Editing a minibinder against a biotin carboxyl carrier protein

The target is the biotin carboxyl carrier protein subunit of acetyl-CoA carboxylase from Bacillota, possibly just one domain of it.

Target sequence: MRKFIVTINGNDYEVGVEEIGAEERVVNTIAAAPVAAAPAQQAAPAAAVNGEKILSPFPGLIKKLLVAEGSAVKKDQPILVLEAMKMDNDITAPCDGKVSFKTAVGNNVETNAVLAIIG

Starting binder: SNDPGYVDFNVEVRPIDENGEPIAGKVARFTVPVPKKVAESMTDEQYRYFAKMAARKGEKILAQ

Here is the predicted structure of the unmutated complex.
């Protein structure tokens, strides 16, 4: 986990290059007695019915797709690389779901162009 | 738009160690030309993307 303070025109922003989607590990508890109650659940969040659009934050060039079309991705998982303002940016999934790309490597995109849908 | 205007953002990147302290003597400073229309309309989410890109560039500069 790496953190930075970025100052933009005199205003401070704290950002992290961190893996926010880190999986919680289930700890096996080996108790002498069987536990009849299942641990309270994983309340499954409702799946998005229409999918989440991933919009380009800046004008740029699609350099690389990091996952295959139709792949299941996790929140904060990198799915493509956008070169904007001569800086590479990994575009991450905003939520869990299946990725459907709406752009291709080599395309120039504008701000707010739809890059993918997570559904 | 046919407006040729760009605004230079002055950027400073300082890594923070595991103790939450800025690492002394490690700072990257550079400018980023940003189209004026983009600069005037940046949302909090766009600033977050910008800061993340800037952090990666700054880290690369410091690693040389």
């Amino acid at each position: 986990m790496r953190k930075f303070i970025v100052t933009i025109n005199g205003n401070d922003y704290e950002v992290g290059v961190e893996e926010i989607g880190a999986e919680e590990r289930v700890v096996n508890t080996i108790a002498a007695a069987p536990v009849a109650a299942a641990p309270a659940q994983q309340a499954a969040p409702a799946a998005a019915v229409n999918g989440e659009k991933i919009l380009s934050p800046f004008p740029g060039l699609i350099k690389k797709l990091l996952v295959a079309e139709g792949s299941a991705v996790k929140k904060d998982q990198p799915i493509l690389v956008l070169e904007a303002m001569k800086m590479d940016n990994d575009i991450t999934a905003p939520c869990d779901g299946k990725v459907s790309f709406k752009t291709a490597v080599g395309n120039n995109v504008e701000t707010n162009a739809v890059l993918a849908i997570i559904g | 738009s046919n407006d040729p205007g760009y605004v230079d953002f002055n950027v400073e990147v300082r890594p923070i160690d595991e103790n939450g302290e800025p690492i002394a003597g490690k700072v990257a400073r550079f400018t980023v030309p940003v189209p004026k229309k983009v600069a005037e309309s940046m949302t909090d989410e766009q600033y977050r993307y910008f800061a993340k890109m800037a952090a990666r560039k700054g880290e690369k500069i410091l690693a040389q």

All structures and binding effects here are computed, not measured, and could be mistaken.

Should I16L+F50L go into the affinity-maturation round?

Result: Yes, it is predicted to bind better than the starting binder and becomes the working design. On the binder's first strand, Leu16 keeps isoleucine's backbone hydrogen bond to target Lys3 and its contacts with Phe4 and Ile5, while also reaching Glu14. On the second helix, the smaller Leu50 stays against target Ile8 and Met85 but leaves Phe58. Leu16's extra reach may help, though neither edit is tested alone.

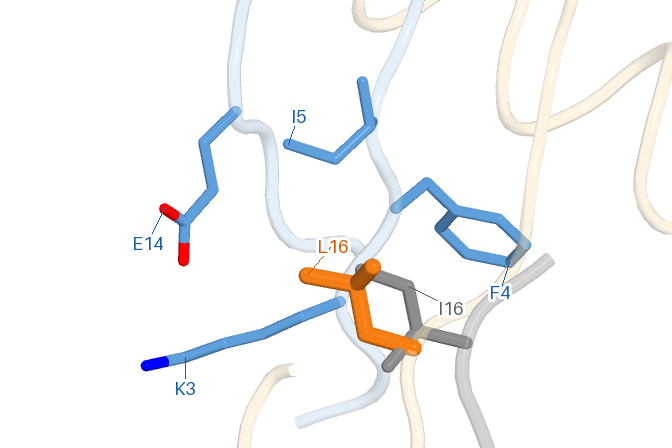
I16L beside target Lys3, Phe4, Ile5 and Glu14, with the old side chain gray, the new one orange and target residues blue. Each close-up shows one of several predicted models, with close polar atoms joined by dashes; the text counts only contacts that most of the models share.

What does F9Y+L50F+A55L do to binding?

Result: Decline, by prediction, so the working design stands. Binder Tyr9 and Phe50 keep their predecessors' partners, and Leu55, on the second helix, adds target Val15 to Phe4. However, binder Val13 loses target Phe4 and binder Ala51 loses target Val6. The added bulk may push the helix off the target's strands.

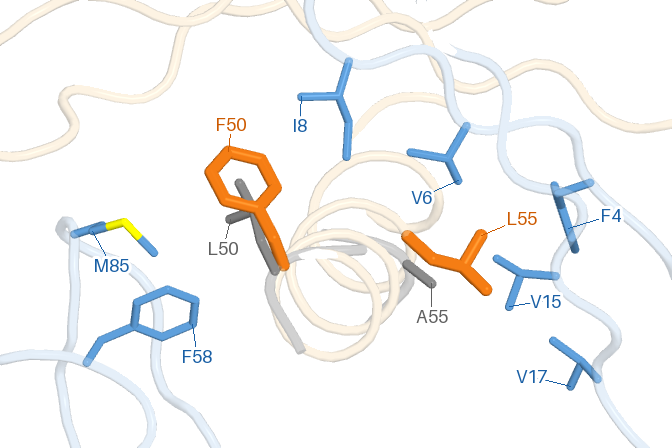
A55L and L50F with target Phe4, Val6, Ile8, Val15 and Met85.

Should I expect F9L+E12D+V13L to boost binding?

Result: No, expect a decline; the edits are dropped. All lie on the binder's first strand. Asp12 preserves the backbone pairing with target Thr7, but Leu9 loses target Asn9, Leu13 loses target Val6, and binder Asn10 gives up a hydrogen bond to Asn9. The leucines seem to fit less closely than the flat ring and compact valine they replace.

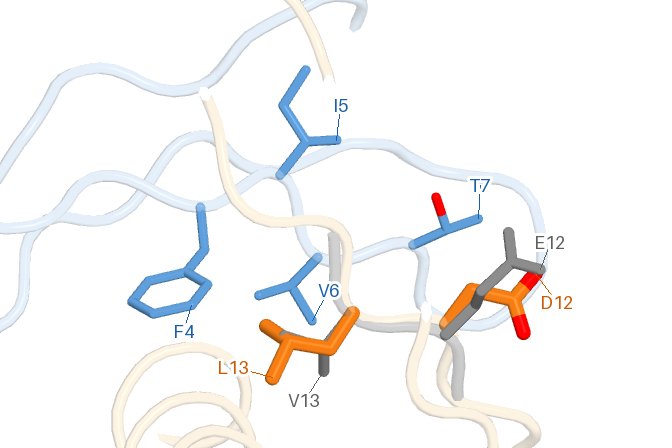
V13L and E12D near target Phe4, Val6 and Thr7, with the old binder overlaid on the new pose.

How does F9L+P33M affect complex formation?

Result: Complex formation is predicted to be disfavoured, and the working design stays. Binder Leu9 again touches target Ile8 without reaching Asn9. On the second strand, Met33 meets target Lys86 just as proline did. Binder Met53 also slips away from target Met85 and Met87, so hydrophobic contact is lost with nothing in return.

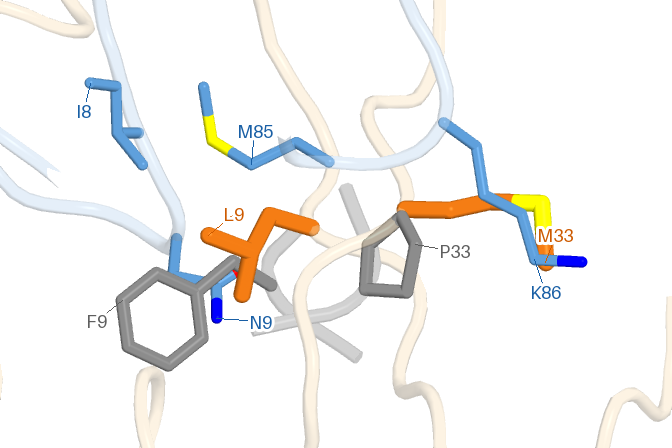
F9L and P33M with target Ile8, Asn9, Met85 and Lys86.

Before I put L16Y+V38W on the order sheet, does it hurt binding?

Result: Yes, modelled binding suffers, so neither edit is kept. Binder Tyr16 retains the backbone bond to target Lys3 but loses Phe4 and Glu14. On the first helix, Trp38 extends beyond valine's partners, target Phe58 and Pro59, to Ala84 and Met85. Bigger rings can evidently touch more in one place without improving the whole fit.

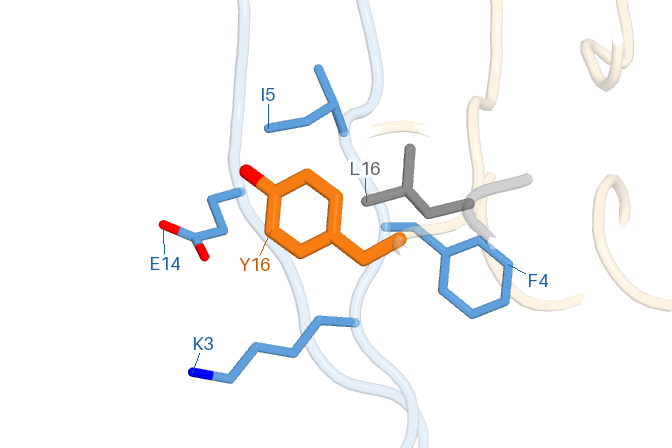
L16Y beside target Lys3, Phe4, Ile5 and Glu14.

Can I order P33L+Y49I without worrying about losing binding?

Result: Yes, binding is predicted to improve, and this becomes the working design. Binder Leu33 leaves target Lys86 and only grazes Met85, while Ile49, on the second helix, keeps tyrosine's contacts with target Pro57 and Phe58. The gains appear elsewhere: binder Pro35 meets target Met85, binder Met53 trades Met85 for Ala84, and binder Arg56 forms a salt bridge with target Asp90. The pair may let neighbouring residues settle better.

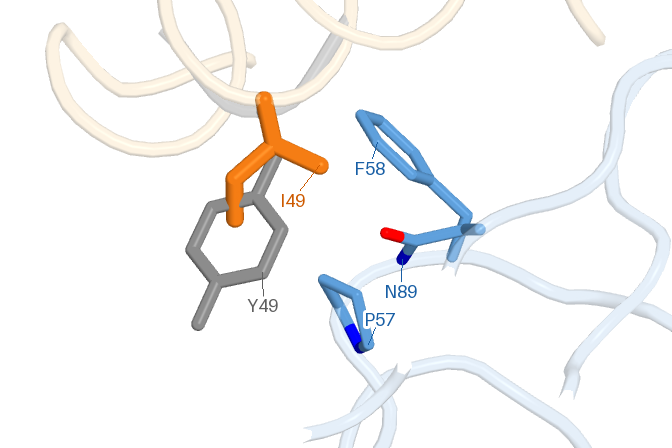
Y49I with target Pro57, Phe58 and Asn89.

Does F9L+G20N belong in the next round?

Result: No, it seems to undermine predicted binding and is set aside. Binder Asn20, replacing a loop glycine with no steady contact, merely brushes target Lys3 and Glu14. Leu9 once more loses target Asn9, and binder Pro35 loses target Met85. The recurring loss suggests that leucine covers this spot less well than phenylalanine.

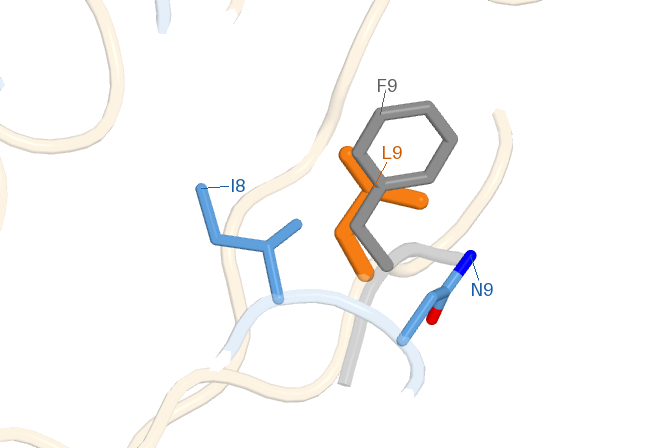
F9L beside target Ile8 and Asn9.

How would you sum up the effect of A55P+K57S on binding?

Result: A large predicted decline; the working design is unchanged. Binder Pro55 adds target Val6 and Val17 to Phe4, and Ser57 still touches target Met87. But proline cannot donate the backbone hydrogen bond a helix needs. Distortion could explain why, further along the helix, Arg56 loses target Val17 and Glu59 loses its packing against target Arg2.

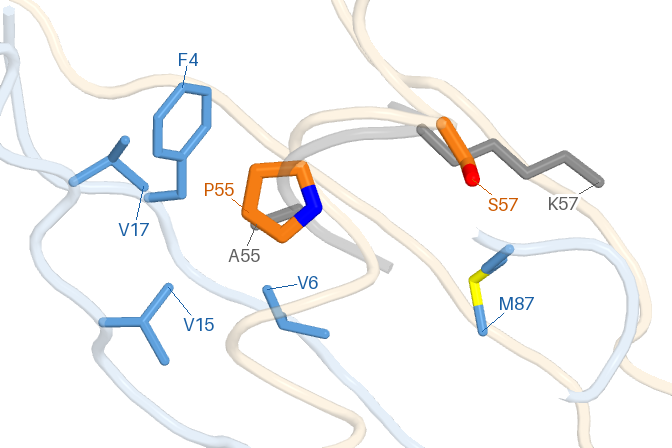
A55P and K57S with target Phe4, Val6, Val17 and Met87.

Is L50F+A54M likely to strengthen binding?

Result: No, expect a steep decline, and both edits are discarded. Binder Phe50 gains target Phe58, and Met54 presses against target Met87, which alanine only skimmed. Meanwhile binder Ile49 loses Phe58, and binder Met53 loses target Ala84 and Met87. The long methionine at 54 may crowd its neighbour out, although its effect is not isolated.

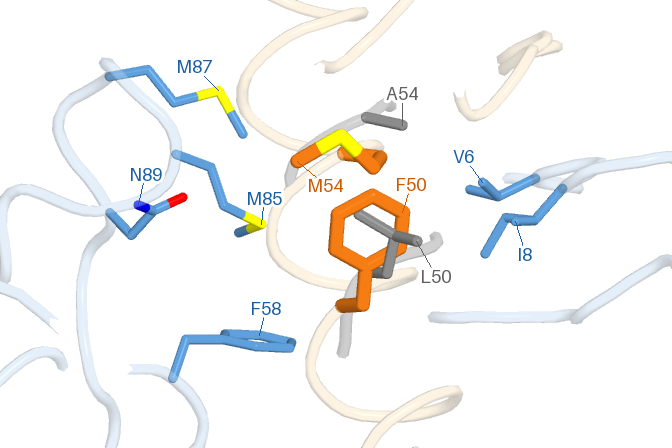
L50F and A54M with target Val6, Ile8, Phe58, Met85 and Met87.

What is the outlook for complex formation with V38H+I49H+L50A?

Result: It is predicted to be strongly disfavoured, so the working design holds. Both binder histidines keep the old contacts around target Phe58, and His49 adds Asn89. Ala50, though, loses target Met85 and hardly reaches Ile8, while binder Met53 loses target Phe58 and Ala84. Polar rings and a tiny methyl group probably leave this greasy patch poorly covered.

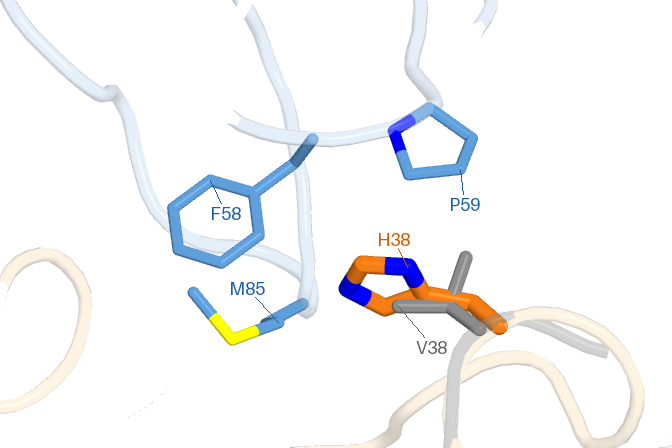
V38H near target Phe58, Pro59 and Met85, with the old binder overlaid on the new pose.

Before I order Q46M+M53L, will it cost me binding?

Result: Yes, computed binding suffers badly, and the pair is left out. On the second helix, Met46 still touches target Phe58 but lacks the amide with which glutamine hydrogen-bonded to the Pro57 backbone. Leu53 keeps target Phe58 and Asn89 but misses Ala84 and Met87, plausibly for want of methionine's flexible reach. The bridge from binder Arg56 to target Asp90 also disappears.

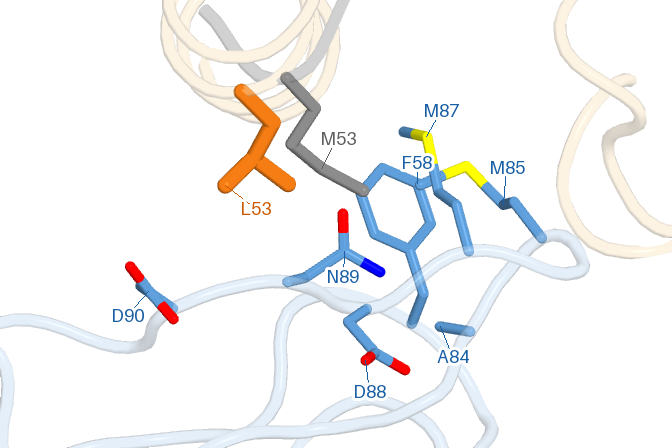
M53L with target Phe58, Ala84, Met87 and Asn89.

Is F9L+R56Q+E59R safe to order?

Result: No, binding is expected to drop sharply; none of it carries forward. Binder Gln56 still touches target Val17 but has no charge to pair with Asp90. Arg59 abandons glutamate's salt bridge to target Arg2, instead bridging to Glu19 and bonding to the Glu18 backbone. Leu9 loses target Asn9 as before. The new polar links apparently cannot cover these losses.

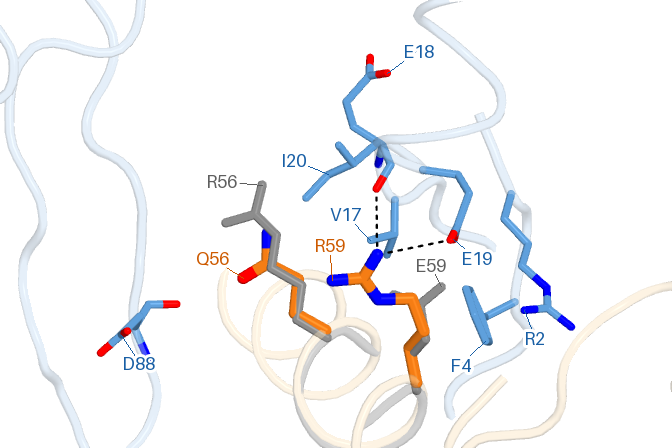
E59R and R56Q with target Arg2, Phe4, Val17, Glu18 and Glu19.

Should Y47K+I49R go forward for affinity maturation?

Result: No, the prediction is weaker binding, so the working design remains. On the second helix, Lys47 keeps target Tyr13 but loses the contact tyrosine made with Ile8. Arg49 retains target Pro57 and Phe58, adding Asn89 and a hydrogen bond to the Asp90 backbone. Placing charges against largely nonpolar surfaces may cost more than that bond returns.

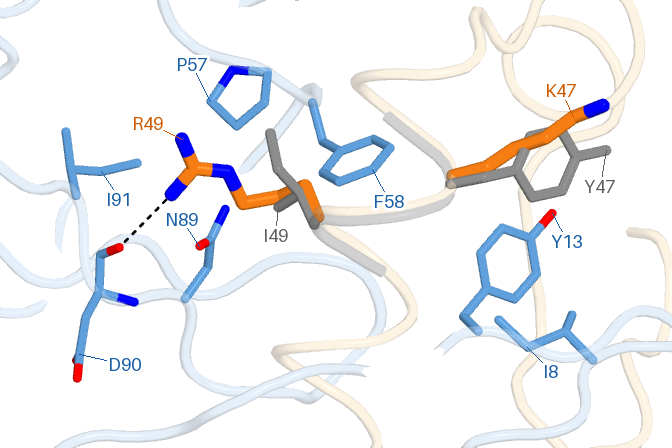
I49R and Y47K with target Ile8, Tyr13, Pro57, Phe58 and Asp90.

In brief, what is the binding consequence of V34F+A55L+E59I?

Result: A large modelled decline, and the edits are dropped. On the second strand, Phe34 adds target Phe58 to Met85, but binder Val38 loses Phe58 and binder Pro35 loses Met85, as though displaced. Leu55 spreads from target Phe4 onto Val6 and Val15, while Ile59 forfeits the salt bridge to target Arg2. Crowding and the missing charge could both contribute.

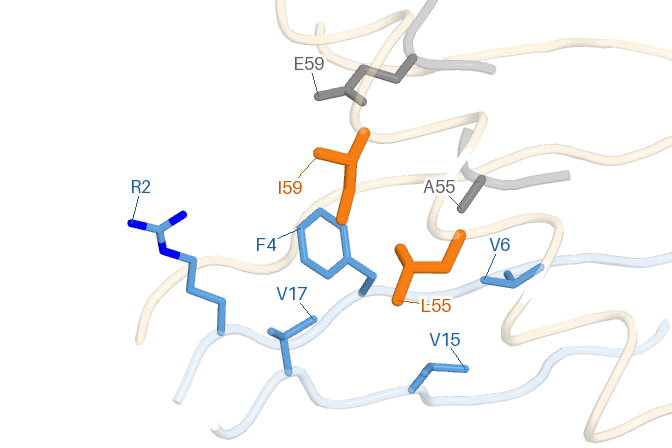
A55L and E59I with target Arg2, Phe4, Val6 and Val15.

Should I expect a boost from N2P+E45K+L50F?

Result: Yes, a boost is predicted, and this becomes the working design. Binder positions 2, in a loop, and 45, on the second helix, make no steady target contact before or after. Phe50 keeps target Ile8 and Met85 and adds Met87, while binder Val32 loses Met85. L50F also appeared in designs that fared worse, so its value may depend on its companions, and the contacts do not settle which edit helps.

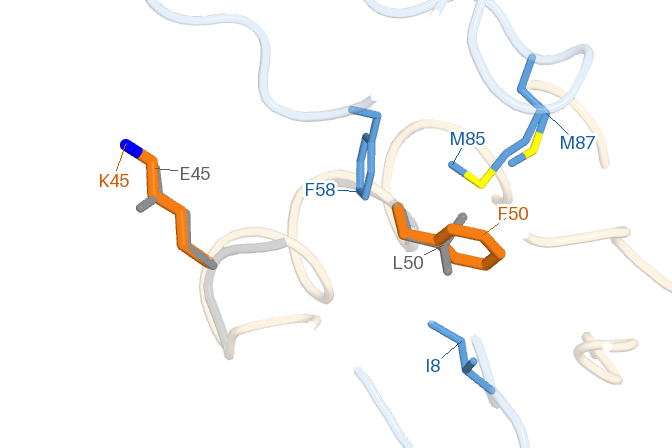
L50F and E45K, shown with target Ile8, Phe58, Met85 and Met87.

What happens to complex formation with L16I+Y47F+M53F?

Result: It is predicted to be heavily disfavoured, leaving the working design in place. Binder Ile16 and Phe47 keep their predecessors' partners. Phe53 gains target Pro57 but loses Ala84 and Met87, and binder Arg14 loses its salt bridge to target Asp12. Leucine at 53 missed Ala84 and Met87 too, suggesting that the site suits a slender, unbranched chain.

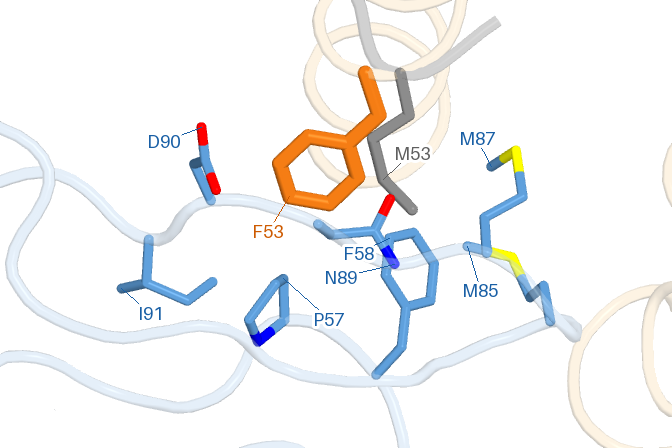
M53F with target Pro57, Phe58, Met87 and Asn89.

Before A51M+E59A goes on the order sheet, does it harm binding?

Result: Yes, predicted binding suffers, and it is not adopted. On the second helix, Met51 keeps target Tyr13 but swaps Val6 for Val15, and binder Val13 loses Val6 as well, hinting at a tight space. Ala59 still touches target Phe4 but, like the other replacements there, gives up the salt bridge to Arg2.

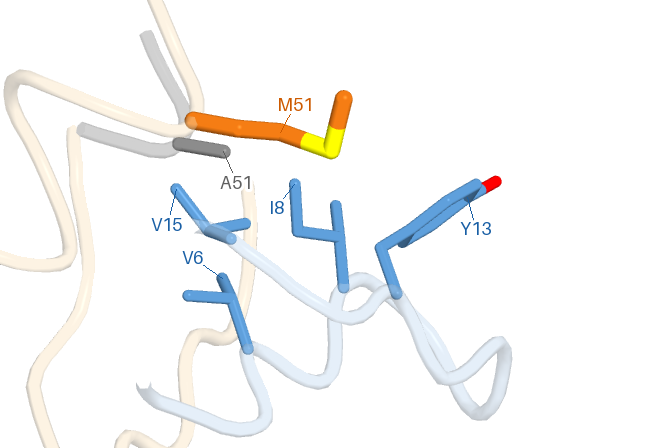
A51M with target Val6, Ile8, Tyr13 and Val15.

Can I order E12D+A54N without risking binding?

Result: No, binding is predicted to drop, so the working design stays. Binder Asp12 preserves the backbone bond to target Thr7, while Asn54 rests on target Met87 and no longer skims Val6. The contacts explain little, though aspartate generally suits strands less well than glutamate, and asparagine puts a polar group in nonpolar surroundings.

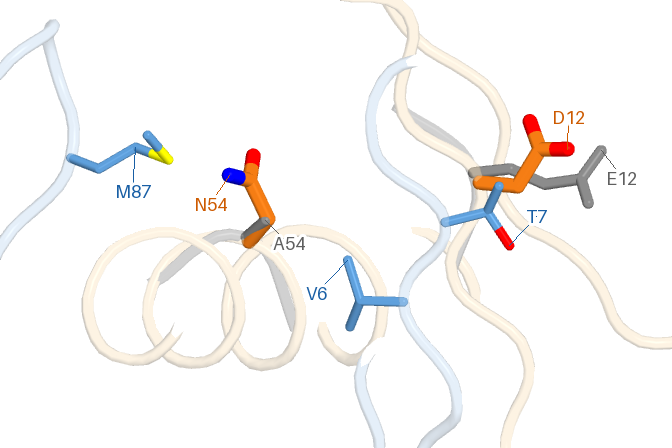
E12D and A54N with target Val6, Thr7 and Met87.

The best design overall carries N2P+I16L+P33L+E45K+Y49I, with Phe50 restored. It is predicted to bind far better than the starting binder, and its modelled interface is confident.

Final binder: SPDPGYVDFNVEVRPLDENGEPIAGKVARFTVLVPKKVAESMTDKQYRIFAKMAARKGEKILAQ

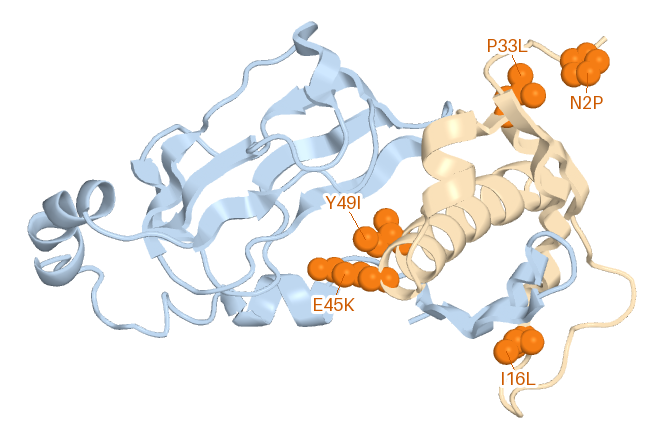
The final complex, with the target pale blue, the binder pale orange and side chains that differ from the start as orange spheres.

So what does this target want? Because edits always came in groups, preferences at single positions are inferences. The predictions favor a binder strand whose backbone, at positions 10, 12, 14 and 16, pairs with target Asn9, Thr7, Ile5 and Lys3, supported by aromatic Phe9, compact Val13 and aliphatic Leu16. Around target Phe58, Met85 and Met87, they favor hydrophobic cover from binder Val34, Val38, Ile49 and flexible Met53, with phenylalanine or leucine at 50. Binder Tyr47 covers target Ile8 and Tyr13, and small alanines at 51, 54 and 55 appear to let the helix sit close.

The favored polar anchors are binder Gln46 to the target Pro57 backbone, binder Arg56 to target Asp90, and binder Glu59 to target Arg2. The predictions argue against removing those anchors, enlarging the alanines, putting proline inside the second helix, replacing Phe9 with leucine, swapping out Met53, or bringing polar groups onto the hydrophobic patches.